The target was a carboxymuconolactone decarboxylase-like domain-containing protein from Burkholderiales, possibly just one domain of it. The site was a largely helical surface near its N terminus, together with a loop at its C terminus.

Target sequence: MSPRLNYHALAPKSAKALTQLAFTAGATLDKRLKELVNLRVSQINGCAFCIDMHWAELLRMGLEPRQVNALAGWREAHRFFDPKDRAALNWAEAVNAIPHRVPGDADFEELKRHFSEAEIAELTFCVGAIRVWNVLNASFHTPVPETPYVVG

Starting binder, a 70-residue miniprotein: SNDEGLSPEEKAEKRLKQLIDMATNAAKVIEYFASNLDKVSKEDQKGVVDFINEMAEYLRDLIKEIAKIL

Computed backbone of the complex, before any changes:
Amino acid sequence: MSPRLNYHALAPKSAKALTQLAFTAGATLDKRLKELVNLRVSQINGCAFCIDMHWAELLRMGLEPRQVNALAGWREAHRFFDPKDRAALNWAEAVNAIPHRVPGDADFEELKRHFSEAEIAELTFCVGAIRVWNVLNASFHTPVPETPYVVG
Amino acid sequence: SNDEGLSPEEKAEKRLKQLIDMATNAAKVIEYFASNLDKVSKEDQKGVVDFINEMAEYLRDLIKEIAKIL
């Protein structure tokens, strides 16, 4: 358990502020959906600590292992991800791809079919928050713990 | 979310549930870092205690918000 830097210890107020944002962002969204977005973004960004945490949380919440395992292939997994799930996952991937591309008008119009504007703002904050966690944990080599860290 | 169709009572119940969830999560964060404090290097322990204190302040603020709704 030897991270490059323990950012909680070195920047406790920033760590608290990020934690507050992470709990506030998307608090009105379906928890299952928020956790799917957290896991998917973490997979794309290669944050092992975050993948382990959100994978464990989804299983604790009762999602089938097959559904969680299929998340990386959600575009083809219609059995497991309904149109609302798929709109959110598509948006999350597009937002996470900044600066390489910016979400397009078609992505946004599809999202509006399933979410209010307030929910879209919250979902986008969720993507930002998980991305900051991914940056910190990947950059500072936060080890995957012996027992998954489960907060939510 | 379908907040637009909710009565004032339903909005208050939804907010209360959110605050309770946030407070529960904050408590879990505190518990995790406190219970593992002896596994943190000595040079980092004070900073982890500072983080725990920051989270405790946040938890207290959440409890105050809950009290306003009750």

The binder presented two helices to this site. Every structure and binding outcome here was computed rather than measured. Each step changed the running best, and changes were carried forward only when predicted binding improved.

## Step 1: Positions 33, 40, 50 and 51

In p.Phe33Trp/p.Val40Arg/p.Asp50Val/p.Phe51Tyr, binder Phe33 had rested on target His8, Val40 had grazed Asn6, Asp50 had met Pro12, and Phe51 had covered His8, Pro12, Ala15 and Lys16. Binding was predicted to hold about level.

Those contacts persisted, while Trp33 and Tyr51 added hydrogen bonds to target Tyr149 and Thr19, respectively. Binder Glu57 lost its salt bridge to target Lys16, so gains and losses may have cancelled.

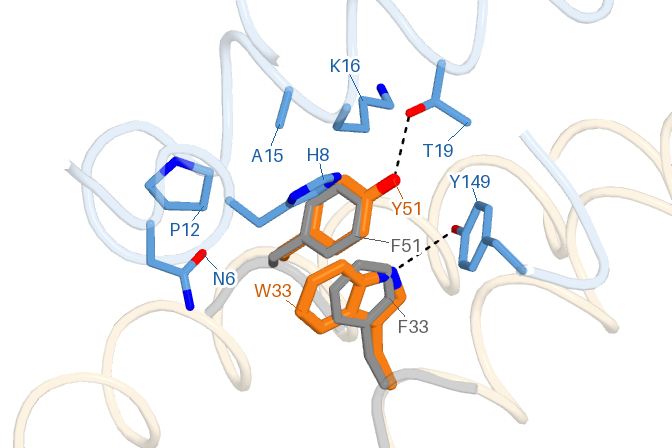
Binder p.Phe51Tyr/p.Phe33Trp near target His8, Thr19 and Tyr149, with old side chains gray, new ones orange and target residues blue. Throughout, dashed lines are the polar contacts of just the one model drawn; a bond that most other predictions lack is treated as absent in the text.

## Step 2: Position 47

The change p.Gly47Met replaced a glycine lying just within reach of target His8, Ala9 and Pro12. The binder's predicted hold became far looser.

No reliable bound arrangement emerged. Glycine lets helices approach closely, and methionine probably needed room that was not there.

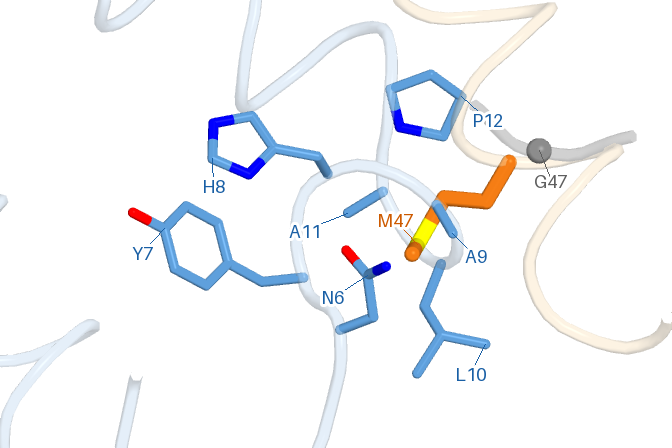
Binder p.Gly47Met overlaid on the earlier pose, beside target His8, Ala9 and Pro12.

## Step 3: Positions 32, 40, 57 and 58

Before p.Tyr32Met/p.Val40Leu/p.Glu57Asn/p.Tyr58His, binder Tyr32 lay against target Tyr149, Val40 brushed Asn6, Glu57 paired with Lys16, and Tyr58 covered Gln20 and Phe23. Recognition was predicted to deteriorate sharply.

The binder could not be placed confidently. Losing a negative charge and two tyrosine rings may have been too much, though no single change could be blamed.

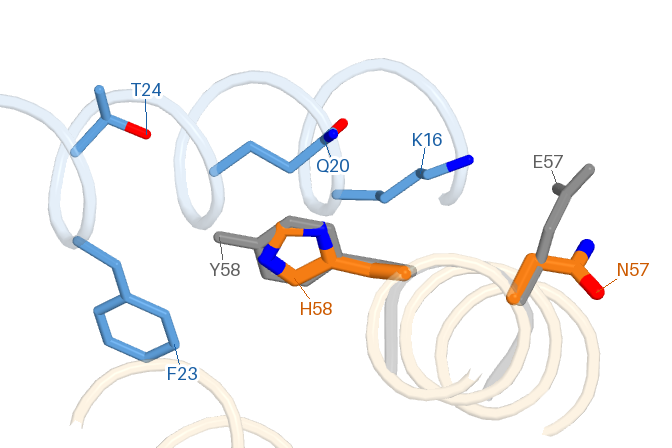
Binder p.Tyr58His/p.Glu57Asn overlaid on the earlier pose, near target Lys16, Gln20 and Phe23.

## Step 4: Positions 29, 47, 55 and 57

The set p.Val29Phe/p.Gly47Glu/p.Met55Phe/p.Glu57Asn altered Val29, against target Phe23 and Val151; Gly47, near Ala9; Met55, against Lys16 and Thr19; and Glu57, paired with Lys16. It was a large predicted regression from the running best.

The pose became uncertain. Three bulkier side chains could have crowded the interface while a salt bridge was removed.

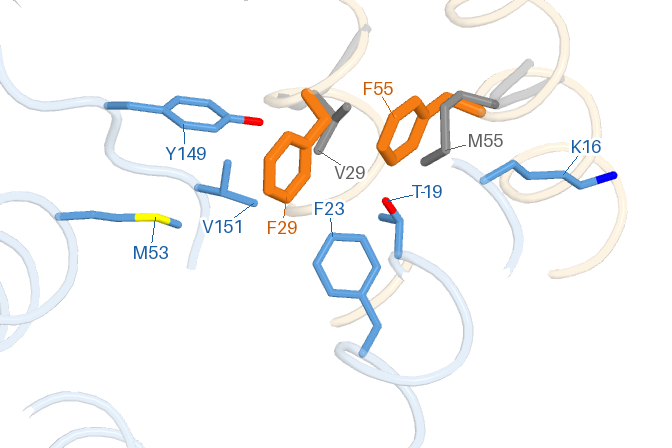
Binder p.Val29Phe/p.Met55Phe overlaid on the earlier pose, near target Thr19, Phe23 and Val151.

## Step 5: Position 54

With p.Glu54Tyr, a ring replaced a glutamate that touched target Pro12, Lys13 and Lys16 and formed a salt bridge with the last. Predicted binding worsened greatly.

No dependable complex resulted. Beside two positively charged lysines, a flexible acid probably fitted better than a bulky, neutral ring.

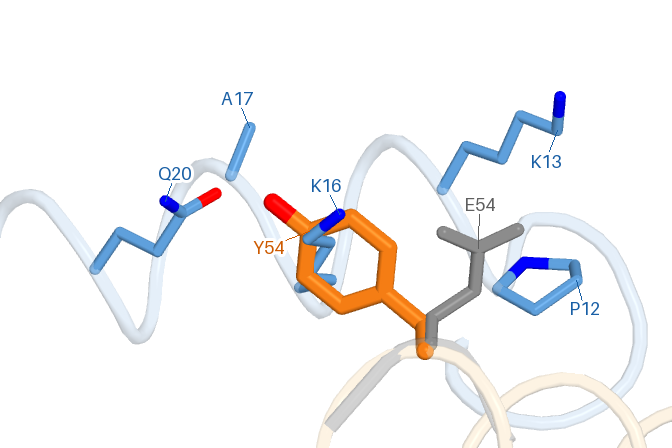
Binder p.Glu54Tyr overlaid on the earlier pose, beside target Pro12, Lys13 and Lys16.

## Step 6: Position 4

The change p.Glu4Trp fell in a binder loop, where glutamate had no lasting target contact. The modelled grip was much looser.

Tryptophan found no steady partner either, and binder Val29 lost touch with target Val151. These contacts did not explain so large a decline.

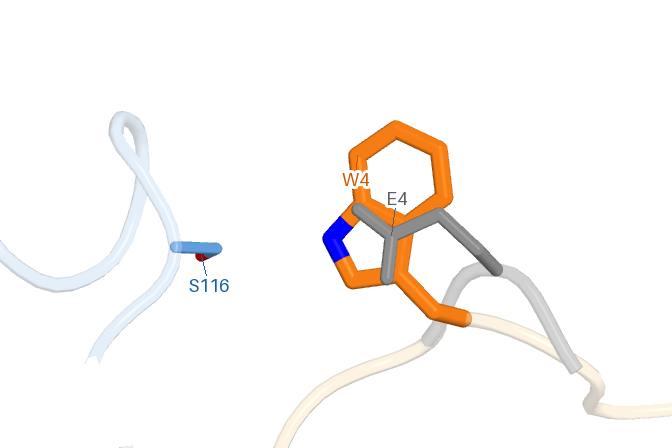
Binder p.Glu4Trp, shown with target Ser116.

## Step 7: Position 51

In p.Phe51Val, a small branched side chain replaced the ring spanning target His8, Pro12, Ala15 and Lys16. Recognition was expected to deteriorate severely.

The binder had no convincing placement. Valine was probably too short to cover this patch, whereas tyrosine had preserved its contacts in step 1.

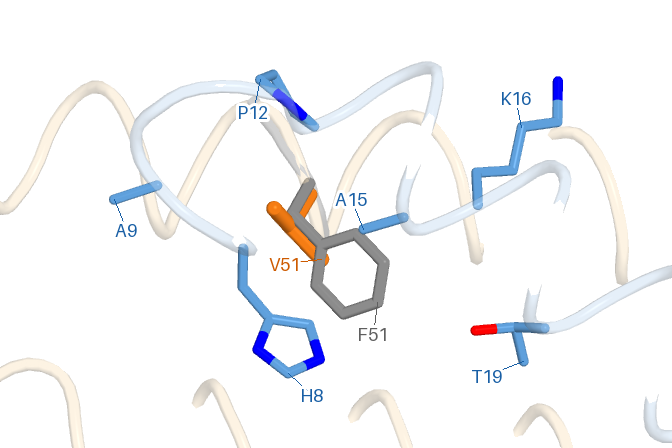
Binder p.Phe51Val overlaid on the earlier pose, facing target His8, Pro12, Ala15 and Lys16.

## Step 8: Position 33

The change p.Phe33His exchanged the ring resting on target His8 for a smaller, polar one. It was a predicted improvement on the running best and was carried forward.

His33 still met target His8 and now both touched and hydrogen-bonded to Tyr149, although binder Val29 eased away from target Phe23. Histidine likely helped by combining a flat packing surface with ring nitrogens that can form hydrogen bonds.

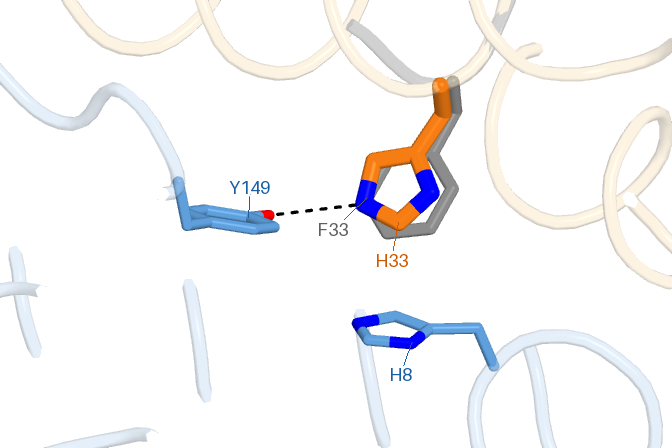
Binder p.Phe33His with target His8 and Tyr149.

## Step 9: Position 55

With p.Met55Ile, a branched side chain replaced the methionine lying against target Lys16 and Thr19. Computed binding held roughly steady, and the change was not kept.

Isoleucine reached the same partners, suggesting that either medium-sized hydrophobic residue could serve here.

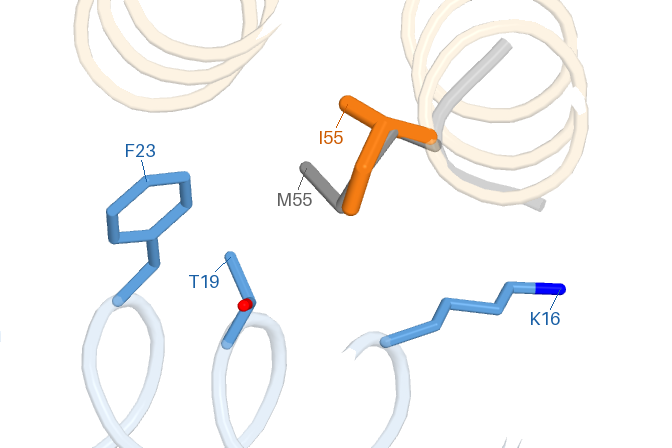
Binder p.Met55Ile near target Lys16, Thr19 and Phe23.

## Step 10: Positions 25, 29, 44 and 47

Before p.Asn25Val/p.Val29Met/p.Asp44His/p.Gly47Asn, binder Asn25 met target Phe23, Val151 and Gly152, while Val29 skimmed Phe23, Tyr149 and Val150. Asp44 rested on target Ala9, with Gly47 nearby. The predicted hold loosened drastically.

No trustworthy pose remained. Enlarging Gly47 was a plausible cause, given step 2, but the other changes could have contributed.

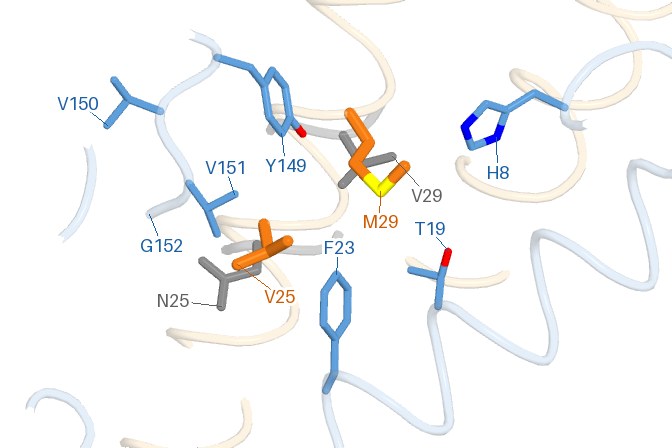
Binder p.Asn25Val/p.Val29Met near target Phe23, Tyr149 and Val151.

## Step 11: Positions 22, 25, 26 and 54

The set p.Met22Ile/p.Asn25Gly/p.Ala26Ile/p.Glu54Lys altered three binder residues bordering target Phe23, with Ala26 only grazing it. Glu54 touched target Lys13 and Lys16, its salt bridge now directed to Lys13. Modelled recognition deteriorated steeply.

The binder's position was unresolved. Placing a positive charge beside two target lysines may have caused repulsion, though this change was not tested alone.

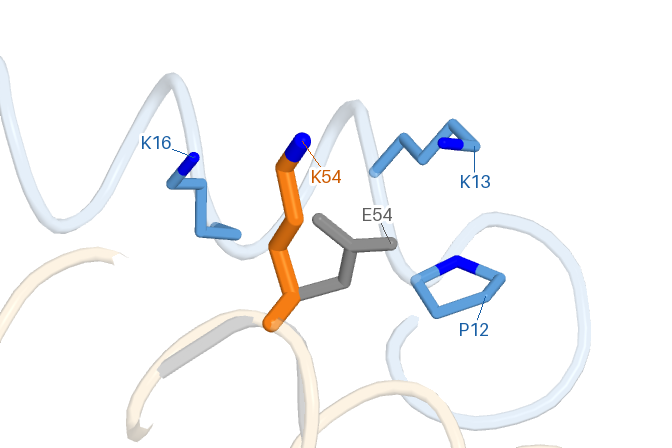
Binder p.Glu54Lys overlaid on the earlier pose, beside target Pro12, Lys13 and Lys16.

## Step 12: Positions 7, 25, 32 and 55

In p.Ser7Thr/p.Asn25Gly/p.Tyr32Ile/p.Met55Ile, Ser7 had lacked a steady partner. Asn25 had met target Phe23, Val151 and Gly152, Tyr32 had met Tyr149, and Met55 had met Lys16 and Thr19. The variant was predicted to improve on the running best, and all four changes were kept.

Thr7 stayed free, Gly25 only brushed the target, and both isoleucines retained their predecessors' partners. Binder Val29 regained target Phe23, while binder Lys28 settled against target Val151 and no longer sat near the like-charged Arg60. Smaller side chains may have let the first helix seat better. Ile55 alone had made little difference, but the gain could not be assigned to any one change.

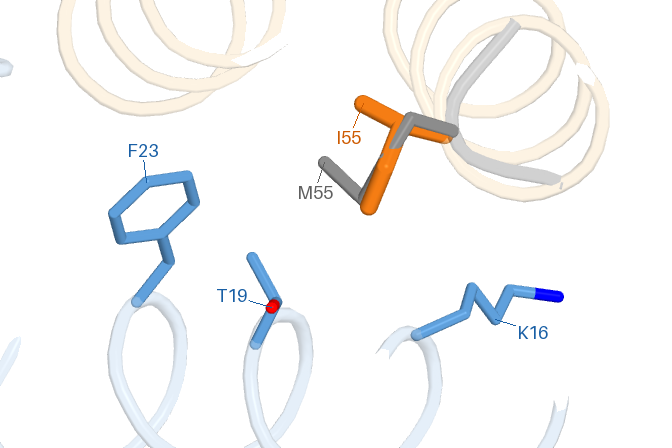
Binder p.Met55Ile with target Lys16, Thr19 and Phe23.

## Step 13: Positions 18, 28, 47 and 48

Before p.Gln18Ser/p.Lys28Arg/p.Gly47Ala/p.Val48Ile, binder Gln18 touched target Ala27, Lys28 touched Val151, Gly47 skirted His8, Ala9 and Pro12, and Val48 met Ala9. Binding was predicted to worsen markedly.

Ser18 and Arg28 hydrogen-bonded to the target backbone at Ala27 and Val150, respectively, as did binder Asn2 at Thr28. Ala47 pressed on target Ala9, and Ile48 on His8 and Ala9. However, binder Asp50 left target Pro12, and Glu54 lost its salt bridge. Added bulk may have displaced the second helix, outweighing the new bonds.

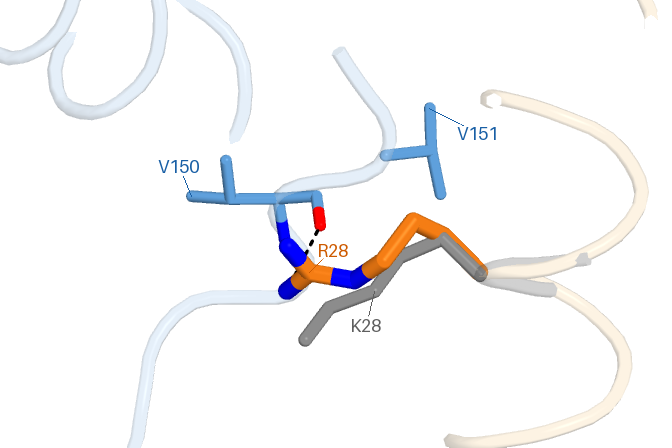
Binder p.Lys28Arg beside target Val150 and Val151.

## Step 14: Positions 1, 50, 54 and 57

The set p.Ser1Thr/p.Asp50Ile/p.Glu54Asp/p.Glu57His replaced the unengaged Ser1, Asp50 on target Pro12, and the glutamates paired with target Lys13 and Lys16. The expected hold was looser.

Thr1 grazed target Thr28 and Glu119, and Ile50 kept Pro12. The shorter Asp54 touched only Lys16, while His57 had no steady partner. Both salt bridges vanished, as did binder His33's links to target Tyr149, and together these losses probably explained the decline.

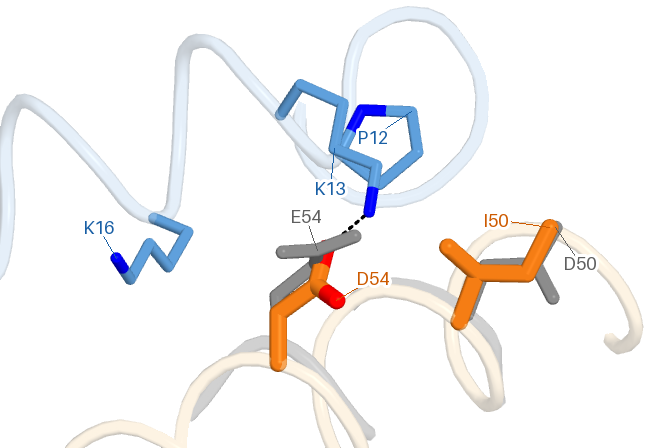
Binder p.Glu54Asp/p.Asp50Ile near target Pro12, Lys13 and Lys16.

## Step 15: Positions 32, 33, 54 and 58

In p.Ile32Phe/p.His33Thr/p.Glu54Gln/p.Tyr58Gln, Ile32 and His33 had shared target Tyr149, with His33 also on His8. Glu54 had paired with target Lys13, and Tyr58 had covered Gln20 and Phe23. Predicted recognition deteriorated greatly.

No credible pose was found. Both helices had given up interacting rings, and one had lost a charge, so several causes were plausible.

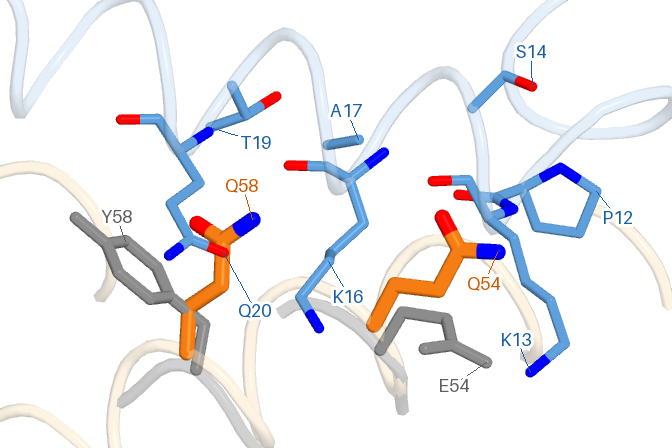
Binder p.Tyr58Gln/p.Glu54Gln overlaid on the earlier pose, near target Lys13, Lys16 and Gln20.

## Step 16: Position 33

The change p.His33Phe restored the starting residue in place of the histidine that touched target His8 and hydrogen-bonded to Tyr149. It was a major predicted regression from the running best.

The complex could no longer be modelled confidently. Phenylalanine's side chain cannot make that hydrogen bond. Since the starting design had accommodated it, the changes from step 12 may have increased reliance on histidine.

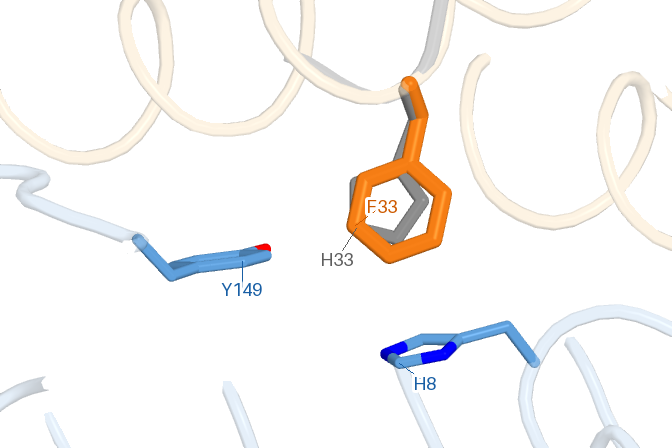
Binder p.His33Phe overlaid on the earlier pose, with target His8 and Tyr149.

## Step 17: Positions 1, 24, 29 and 48

Before p.Ser1Lys/p.Thr24Leu/p.Val29Phe/p.Val48Leu, binder Ser1 was unengaged, Thr24 brushed target Val151, Val29 met Phe23 and Val151, and Val48 met Ala9. Computed binding worsened substantially.

Lys1 and Leu24 had no steady partners, and Leu48 made only glancing contact. Phe29 reached target Thr19, Phe23 and Trp133, while binder Asp21 and Asn36 gained contacts with target Lys31 and Tyr149, respectively. Yet binder His33 lost target Tyr149, and Tyr58 lost Phe23. The larger ring may have wedged the helices out of position.

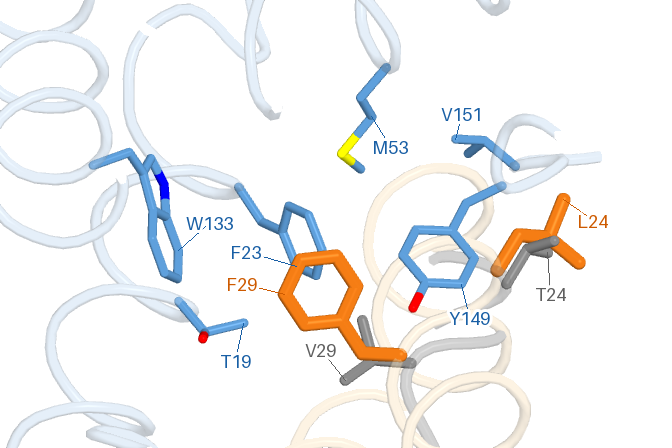
Binder p.Val29Phe/p.Thr24Leu near target Thr19, Phe23, Trp133 and Val151.

## The final design

The best design overall came from step 12 and carried p.Ser7Thr/p.Asn25Gly/p.Tyr32Ile/p.Phe33His/p.Met55Ile. Its interface was confidently modelled, and its predicted binding was far better than the starting design's.

Final sequence: SNDEGLTPEEKAEKRLKQLIDMATGAAKVIEIHASNLDKVSKEDQKGVVDFINEIAEYLRDLIKEIAKIL

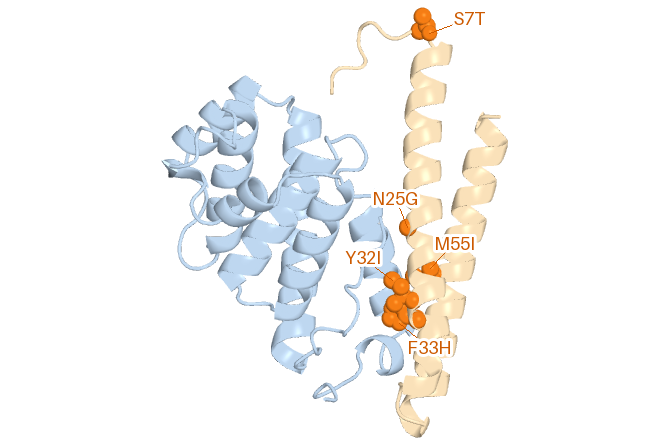
The whole final complex, with the target pale blue, the binder pale orange and side chains differing from the start as orange spheres.

## What the predictions favored

On the binder's first helix, the predictions favored histidine at 33, touching target His8 and hydrogen-bonding to Tyr149. Around it, modest hydrophobic side chains met the target: Met22 on Phe23, Val29 on Phe23 and Val151, and Ile32 on Tyr149. Gly25 and Ile32 were supported only as part of a group.

On the second helix, they favored glycine at 47 and an aromatic ring at 51 across the target's His8-to-Lys16 patch. Long acidic side chains at 54 and 57 complemented target Lys13 and Lys16. Position 55 accepted methionine or isoleucine, and Tyr58 covered target Gln20 and Phe23.

The clearest things to avoid, each tested alone, were methionine at 47, valine at 51, tyrosine at 54, a return to phenylalanine at 33 and, for unclear reasons, tryptophan at 4. Combined changes also argued, less firmly, against enlarging position 29 or 47 and against shortening or removing the two glutamates. New contacts brought no predicted gain in variants that also gave up the salt bridges or His33's bond to target Tyr149.